Editing an antibody against a Bradyrhizobium carph-isopro protein

Let's begin with the surface our antibody covers: helices and adjoining loops, where arginines and a lysine sit among prolines, a methionine and a tryptophan. It belongs to a carph-isopro domain-containing protein from Bradyrhizobium elkanii, and our sequence may be just one domain of it.

Here is the target: MTKRLSTIEEVISELGGPKAVAELTNRTSQSAVPMWKSRQRFPASTYAVMKAALRSHGADAPDSLWNNMVEAS

And here is the starting antibody Fv: VH: QVQLQESGPGLVKPSETLSLTCTVSGGSVSSSSWSWIRQPPGKGLEWIGYIDYDGNIYYNPSLRSRVTISVDTSKNQFSLKLSSVTAADTAVYYCARVRWLYGSGGGAGMIWGQGTMVTVSS VL: DIQMTQSPSSLSASVGDRVTITCQASQDIDDFLNWYQQKPGKAPKLLIYDATRLKTGVPSRFSGSGSGTDFTFTISSLQPEDIATYYCQQDFELPLTFGLGTKVDIK

All the structures and binding effects are computed, not measured, and could be mistaken. Numbering is sequential along each chain. Antibody residues are labelled heavy or light, and all others belong to the target. Each mutant is built on, and compared with, the best design so far, which I call the template.

We first change light aspartate 50 to glutamine and light aspartate 91 to glutamine. Both aspartates form salt bridges with Arg39, and light Asp50 also pairs with Arg41. Once these edits are introduced, the binder becomes a much weaker predicted binder. No reliable pose emerges. Glutamine can hydrogen bond but has no charge, so the arginines probably miss their acidic partners.

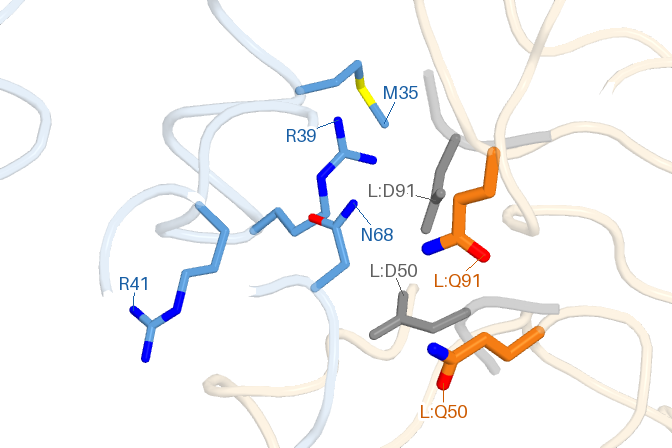
Light aspartates 50 and 91 to glutamine near Arg39 and Arg41, with old side chains gray, new ones orange and target residues blue. These views use one predicted model apiece and draw its polar contacts as dashes; the text follows the consensus of the predictions, so the two can differ.

Next come heavy tyrosine 58 to serine, heavy glycine 107 to serine, light phenylalanine 32 to tryptophan and light aspartate 91 to arginine. In order, the originals rest on Pro34, bond backbone to backbone with Ser38, pack against Trp36, Arg39, Arg41 and Pro43, and pair with Arg39. The predicted affinity is severely compromised, and the antibody cannot be placed with confidence. An arginine facing Arg39 is one plausible cause among four.

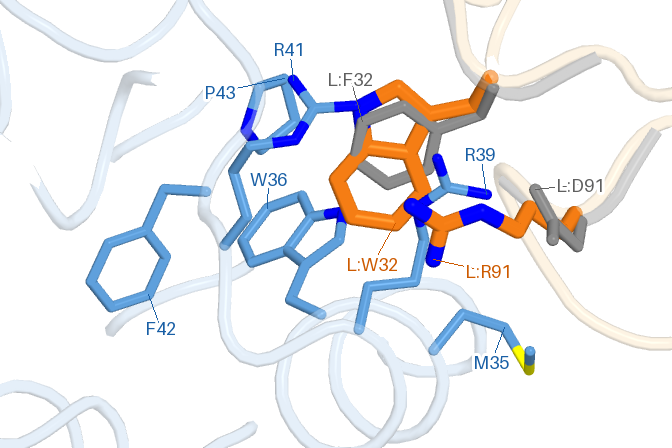
Light phenylalanine 32 to tryptophan and aspartate 91 to arginine, overlaid on the template's pose near Trp36, Arg39 and Pro43.

Now take heavy aspartate 52 to serine, heavy tyrosine 58 to arginine, heavy glycine 106 to lysine and light leucine 54 to aspartate. The tyrosine covers Pro34, while the others only graze Lys37, Ser38 through Gln40, and Glu71, respectively. Modelled engagement of the target wanes sharply, leaving no trustworthy pose. Adding positive charge beside a basic surface may be responsible, as may uncovering Pro34.

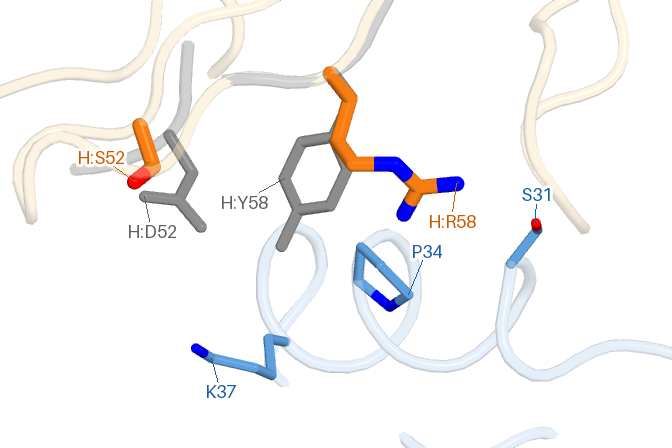
Heavy tyrosine 58 to arginine and aspartate 52 to serine, overlaid on the template's pose near Pro34 and Lys37.

We try heavy glycine 106 to threonine, at that lightly touching CDR-H3 position, with light phenylalanine 92 to leucine, where the ring lies against Arg27 and Pro43. The mutant is predicted to bind neither more tightly nor more weakly, so the template stays. The threonine packs on Gln40; the leucine loses Arg27 but keeps Pro43, and its backbone bonds to Trp36. Small gains and losses seem to cancel.

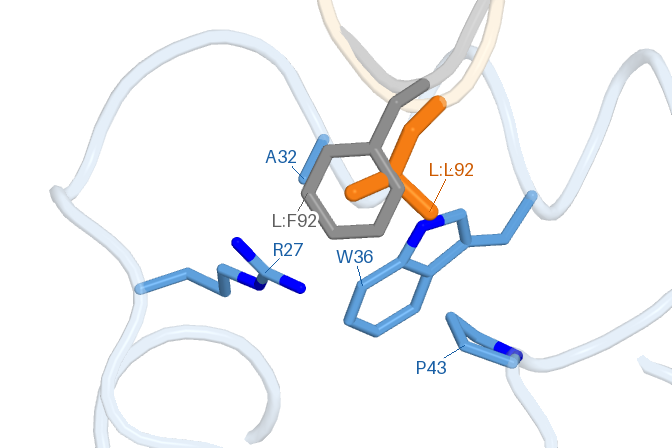
Light phenylalanine 92 to leucine, with Arg27, Trp36 and Pro43.

Consider light tyrosine 49 to phenylalanine and light leucine 94 to arginine. The framework tyrosine brushes Glu71; the CDR-L3 leucine packs on Pro34 and Met35 and shares a backbone hydrogen bond with Ser31. Computed affinity is badly compromised, with no dependable pose. I suspect the charged arginine suits that greasy patch poorly.

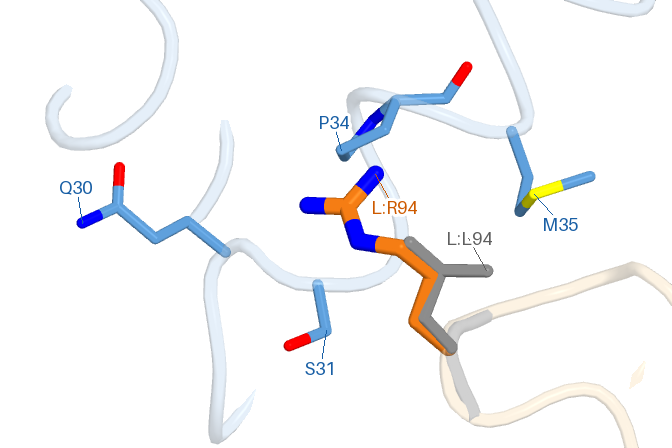
Light leucine 94 to arginine, overlaid on the template's pose beside Ser31, Pro34 and Met35.

Those positions return as light tyrosine 49 to asparagine and light leucine 94 to valine, alongside heavy tyrosine 53 to arginine and heavy serine 104 to aspartate. Heavy Tyr53 hydrogen bonds to Glu9, Gln40 and the Lys37 backbone; heavy Ser104 skims Gln40 and Met69. Predicted engagement wanes. The valine keeps Ser31 and Met35 but loses Pro34, the arginine hardly touches, and the other two make no lasting contact. Heavy Asp54 also loses its salt bridge to Lys37. Valine may be too short, and arginine unwelcome near a lysine.

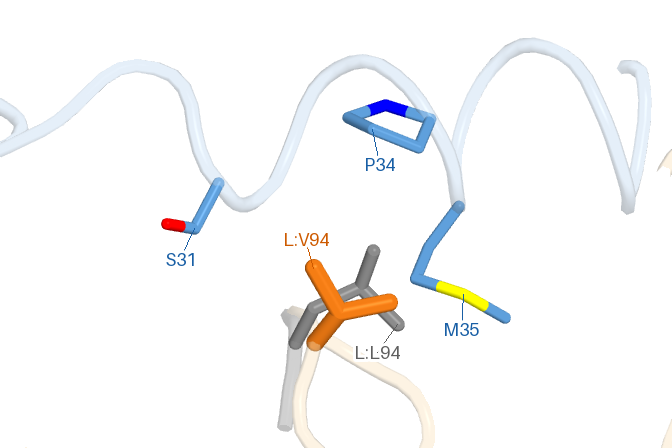
Light leucine 94 to valine, with Ser31, Pro34 and Met35.

In the heavy chain we now change aspartate 54 to glutamine, tyrosine 58 to phenylalanine, arginine 99 to lysine and leucine 101 to phenylalanine. The first pairs with Lys37, the second covers Pro34, and the last two contact Glu71, the arginine through a salt bridge. With these edits, the binder is expected to be weaker. Pro34 stays covered, but Lys37 gets only a hydrogen bond and both CDR-H3 residues let go of Glu71. Giving up two salt bridges could account for it.

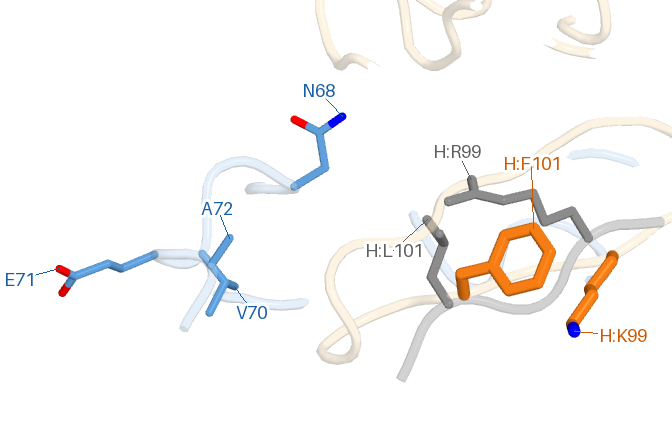
Heavy leucine 101 to phenylalanine and arginine 99 to lysine, near Glu71 and Ala72.

Next we pair heavy tyrosine 102 to serine, where the ring touches Ala72, with light leucine 94 to methionine, over Pro34 and Met35. Predicted affinity is improved, and this mutant becomes the template. The serine still touches Ala72. The methionine keeps the leucine's contacts and adds packing on Ser31, while heavy Tyr53 settles against Lys37 and light Asp31 bonds to Asn68. A flexible hydrophobic chain plausibly fits here, though either edit could supply the gain.

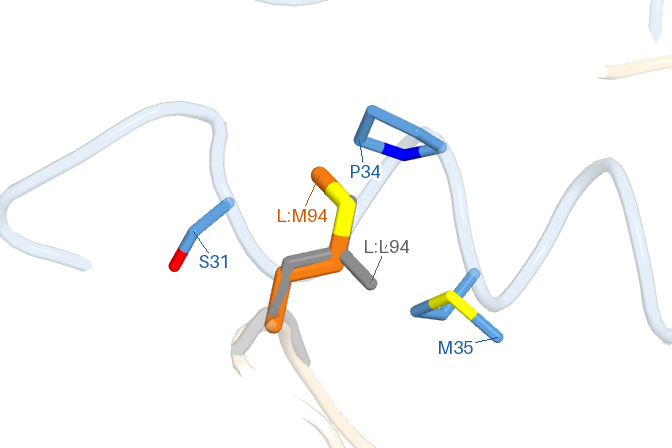
Light leucine 94 to methionine, with Ser31, Pro34 and Met35.

Now heavy tyrosine 53 to phenylalanine joins light phenylalanine 32 to asparagine. The tyrosine bonds to Glu9 and Gln40 and leans on Lys37; the CDR-L1 ring spans Trp36, Arg39, Arg41 and Pro43. Computed engagement falls steeply, and no convincing pose remains. A small polar asparagine probably cannot replace that broad ring, although the missing hydroxyl may contribute.

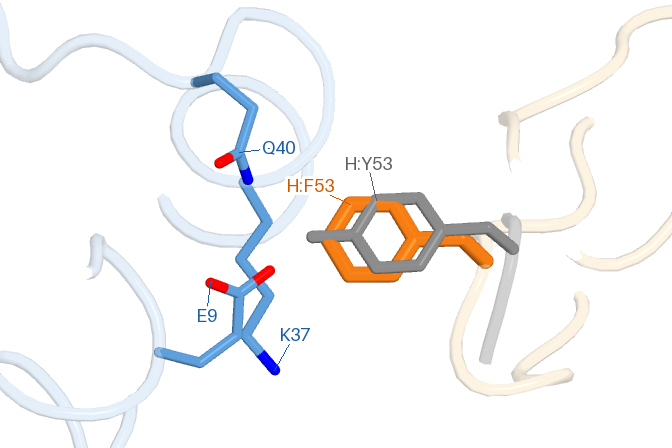
Heavy tyrosine 53 to phenylalanine, with Glu9, Lys37 and Gln40.

We revisit that ring with light phenylalanine 32 to glutamine, adding heavy aspartate 52 to glutamine, which replaces a salt-bridge partner of Lys37 in this template. Once both are in, the predicted binding is weaker. Heavy Gln52 bonds to Ser38 and the Pro34 backbone instead. Light Gln32 touches only Arg39, and light Asp30 loses Pro43 and Ala44, suggesting that the ring helps seat its whole loop.

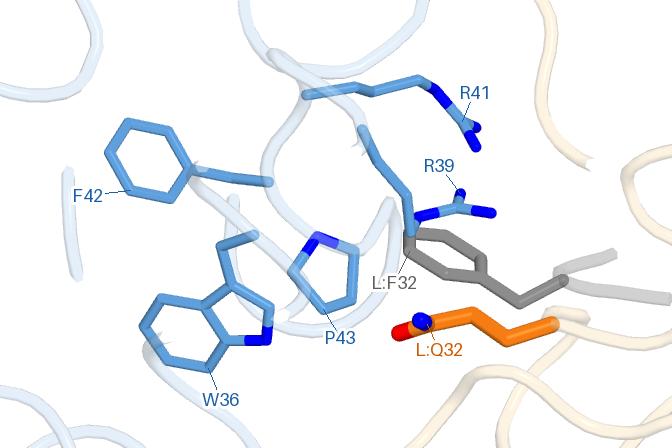
Light phenylalanine 32 to glutamine, with Trp36, Arg39, Arg41 and Pro43.

Then come heavy tyrosine 53 to aspartate and heavy tryptophan 100 to arginine. The tyrosine contacts Glu9, Lys37 and Gln40; the tryptophan has no regular partner. Modelled affinity is improved, and both edits enter the template. Yet neither new residue holds a steady contact, and heavy Asp52 loses its bridge to Lys37. The contacts don't explain this result, though they suggest the tyrosine's hydrogen bonds are dispensable.

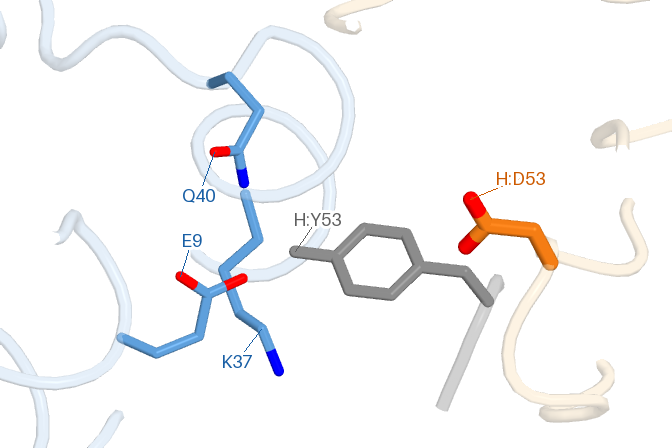
Heavy tyrosine 53 to aspartate, with Glu9, Lys37 and Gln40.

Our next mutant combines heavy tyrosine 58 to proline, heavy serine 104 to valine, heavy glycine 106 to aspartate and light aspartate 91 to serine. The originals respectively cover Pro34, pack on Met69, graze Ser38 through Gln40 and pair with Arg39. Predicted engagement drops dramatically, without a credible pose. Losing both the ring over Pro34 and an acid at Arg39 may be too much, and proline could also distort CDR-H2.

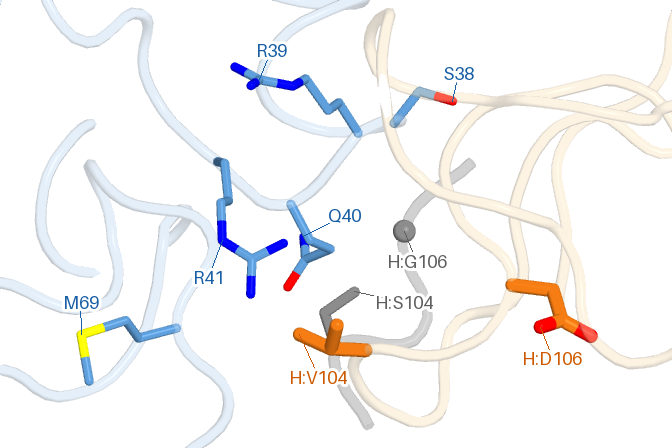
Heavy serine 104 to valine and glycine 106 to aspartate, near Ser38, Arg39, Gln40 and Met69.

Now we make heavy aspartate 54 to glutamate, heavy alanine 108 to arginine, light leucine 33 to phenylalanine and light methionine 94 to leucine. In this template, the aspartate and leucine have no steady contact, the alanine brushes Arg39, and the methionine covers Ser31, Pro34 and Met35. With these edits the binder becomes a tighter predicted binder, and all four are carried forward.

The longer heavy Glu54 reaches Lys37, despite nearby Glu9. Heavy Arg108 packs on Arg39 and bonds to its backbone, despite their like charges. Light Phe33 stays off the target, and light Leu94 still covers Pro34 and Met35. Light Asp31 gains a bridge to Arg39, while light Phe32 and Asp50 release Arg41. A closer grip on Lys37 and Arg39 is the likely benefit, but no edit is isolated.

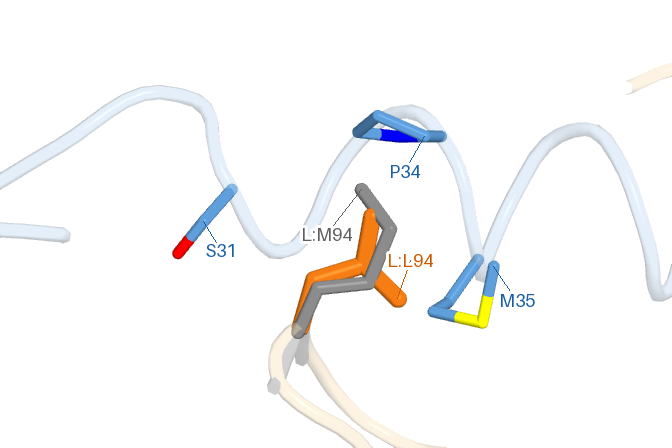
Light methionine 94 to leucine, with Ser31, Pro34 and Met35.

Take heavy arginine 100 to isoleucine, heavy glycine 107 to proline, light aspartate 31 to glycine and light arginine 53 to leucine. The first skims Ser38 and Gln40, the second bonds to the Ser38 backbone, the third holds Arg39 and Asn68, and the fourth has no steady partner. Expected affinity is heavily compromised. Light Leu53 finds Val70, but both heavy positions lose contact and light Gly31 scarcely reaches Arg39. Proline lacks an amide hydrogen and glycine lacks a charge, which probably costs two anchors.

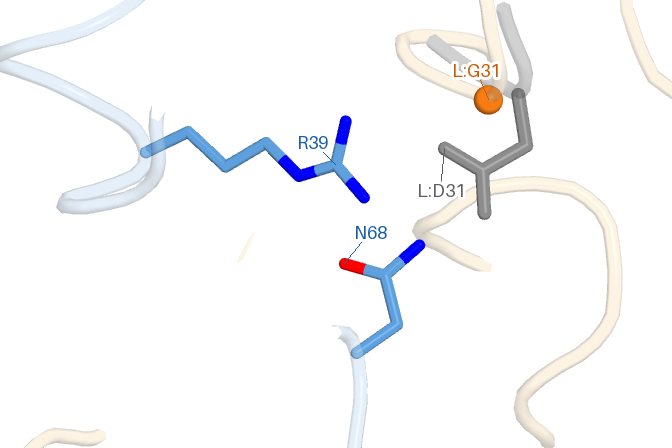
Light aspartate 31 to glycine, with Arg39 and Asn68.

We turn to heavy glycine 106 to serine, at the edge of Ser38 through Gln40, and light arginine 53 to glutamine, which replaces a residue without steady contact. Modelled engagement wanes greatly. Neither newcomer holds the target, and the backbone bonds from heavy Gly107 to Ser38 and heavy Arg108 to Arg39 vanish. Threonine was tolerated at heavy 106 earlier, so any need for glycine may be specific to the loop as it now stands.

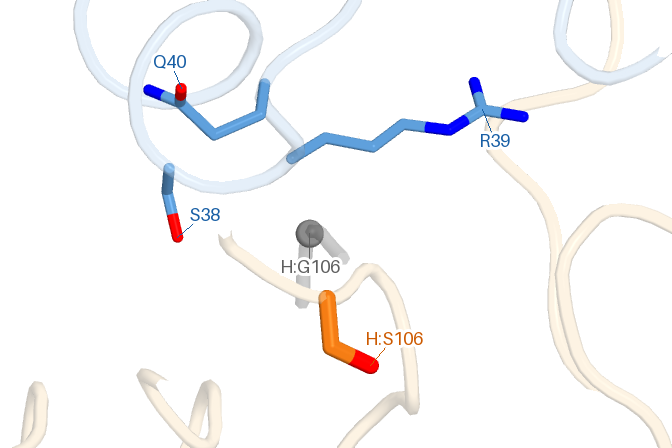
Heavy glycine 106 to serine, with Ser38, Arg39 and Gln40.

Next is heavy tyrosine 58 to phenylalanine, over Pro34, with heavy methionine 110 to alanine, which lies off the target. Once these are introduced, the binder is computed to be weaker. The ring still covers Pro34, but those same two backbone bonds disappear as heavy Arg99 and Leu101 approach Arg39. Perhaps the methionine supports the shape of CDR-H3.

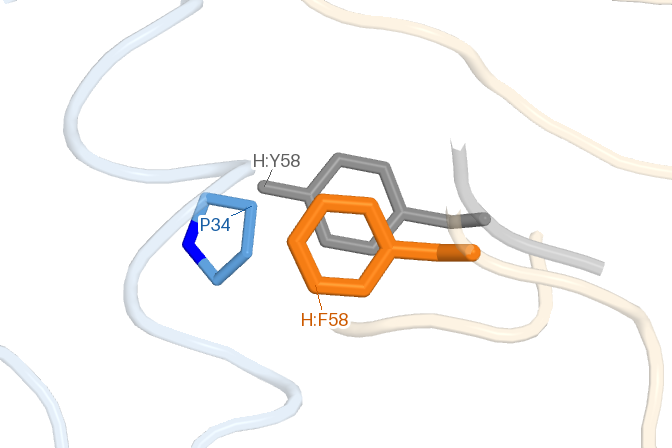
Heavy tyrosine 58 to phenylalanine, against Pro34.

We repeat heavy tyrosine 58 to phenylalanine, now with heavy serine 104 to glycine, where the serine currently lacks steady contact. Predicted affinity is compromised. Pro34 remains covered, the glycine grazes Gln40, and light Phe92 loses its backbone bond to Trp36. All three mutants with heavy Phe58 fare worse, hinting that the hydroxyl matters, though the contacts don't show why and the edit never appears alone.

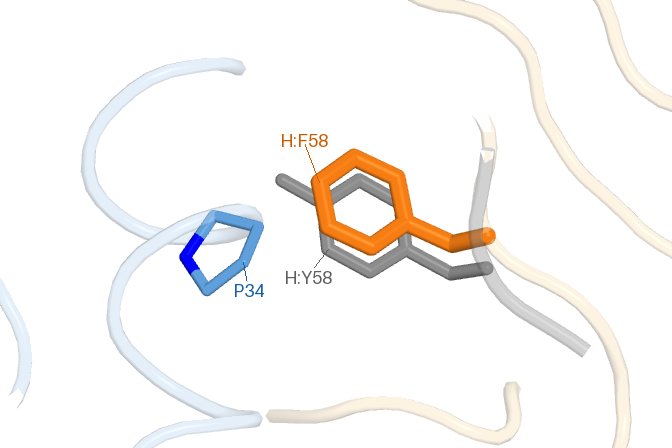
Heavy tyrosine 58 to phenylalanine, again beside Pro34.

Now consider heavy glycine 107 to serine, light aspartate 30 to serine, light phenylalanine 32 to tryptophan and light aspartate 91 to tyrosine. The glycine bonds to Ser38; light Asp30 packs on Pro43 and bonds to Ala44 and Ser45; the ring covers Trp36, Arg39 and Pro43; light Asp91 now only brushes Met35 and Arg39. Computed engagement wanes steeply. The tryptophan adds Met35 and Arg41, and the tyrosine bonds to Arg39, but both serines largely disengage. Heavy Glu54 loses Lys37, and heavy Arg108 loses its backbone bond. Extra aromatic packing apparently cannot repay those polar losses.

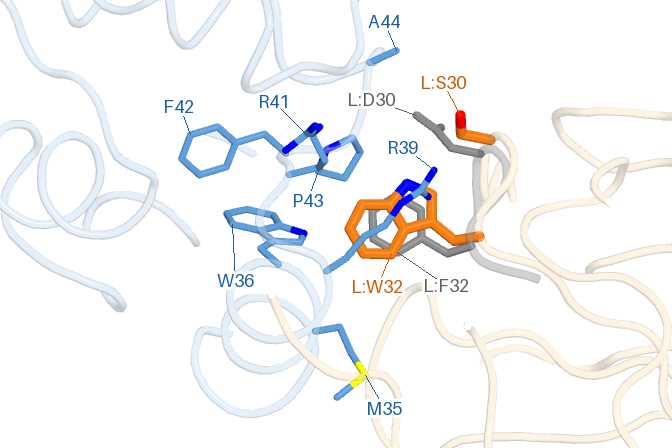
Light phenylalanine 32 to tryptophan and aspartate 30 to serine, with Trp36, Arg39, Pro43 and Ala44.

The best design, then, is the template we have been using since heavy Arg108 arrived: VH: QVQLQESGPGLVKPSETLSLTCTVSGGSVSSSSWSWIRQPPGKGLEWIGYIDDEGNIYYNPSLRSRVTISVDTSKNQFSLKLSSVTAADTAVYYCARVRRLSGSGGGRGMIWGQGTMVTVSS VL: DIQMTQSPSSLSASVGDRVTITCQASQDIDDFFNWYQQKPGKAPKLLIYDATRLKTGVPSRFSGSGSGTDFTFTISSLQPEDIATYYCQQDFELPLTFGLGTKVDIK

It differs from the start by heavy Asp53, Glu54, Arg100, Ser102 and Arg108, and by light Phe33. It is predicted to bind far better, with a confidently modelled interface.

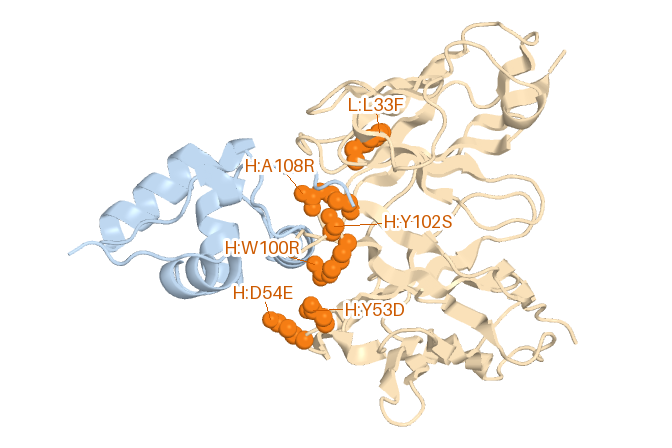
The final complex, with the target pale blue, the antibody pale orange and side chains that differ from the start as orange spheres.

So what does this target want? Remembering that every edit came with others, the predictions favor acids around its basic residues: light Asp31 and Asp50 at Arg39, light Asp91 nearby, and heavy Glu54 at Lys37. They favor hydrophobic cover on Pro34 and Met35, from heavy Tyr50 and Tyr58, light Leu96, and leucine or methionine at light 94. Around Trp36 and Pro43, they favor light Phe32 and Phe92, though leucine seems tolerable at the latter. They also favor hydrogen bonds to the target's backbone, from light Asp30, light Leu94, heavy Gly107 and heavy Arg108.

They discourage removing the acids around Arg39, putting arginine over Pro34 and Met35, swapping light Phe32 for a polar side chain, or replacing heavy Tyr58. And they favor keeping the glycines at heavy 106 and 107, where a small change may unseat the loop that holds Ser38 and Arg39.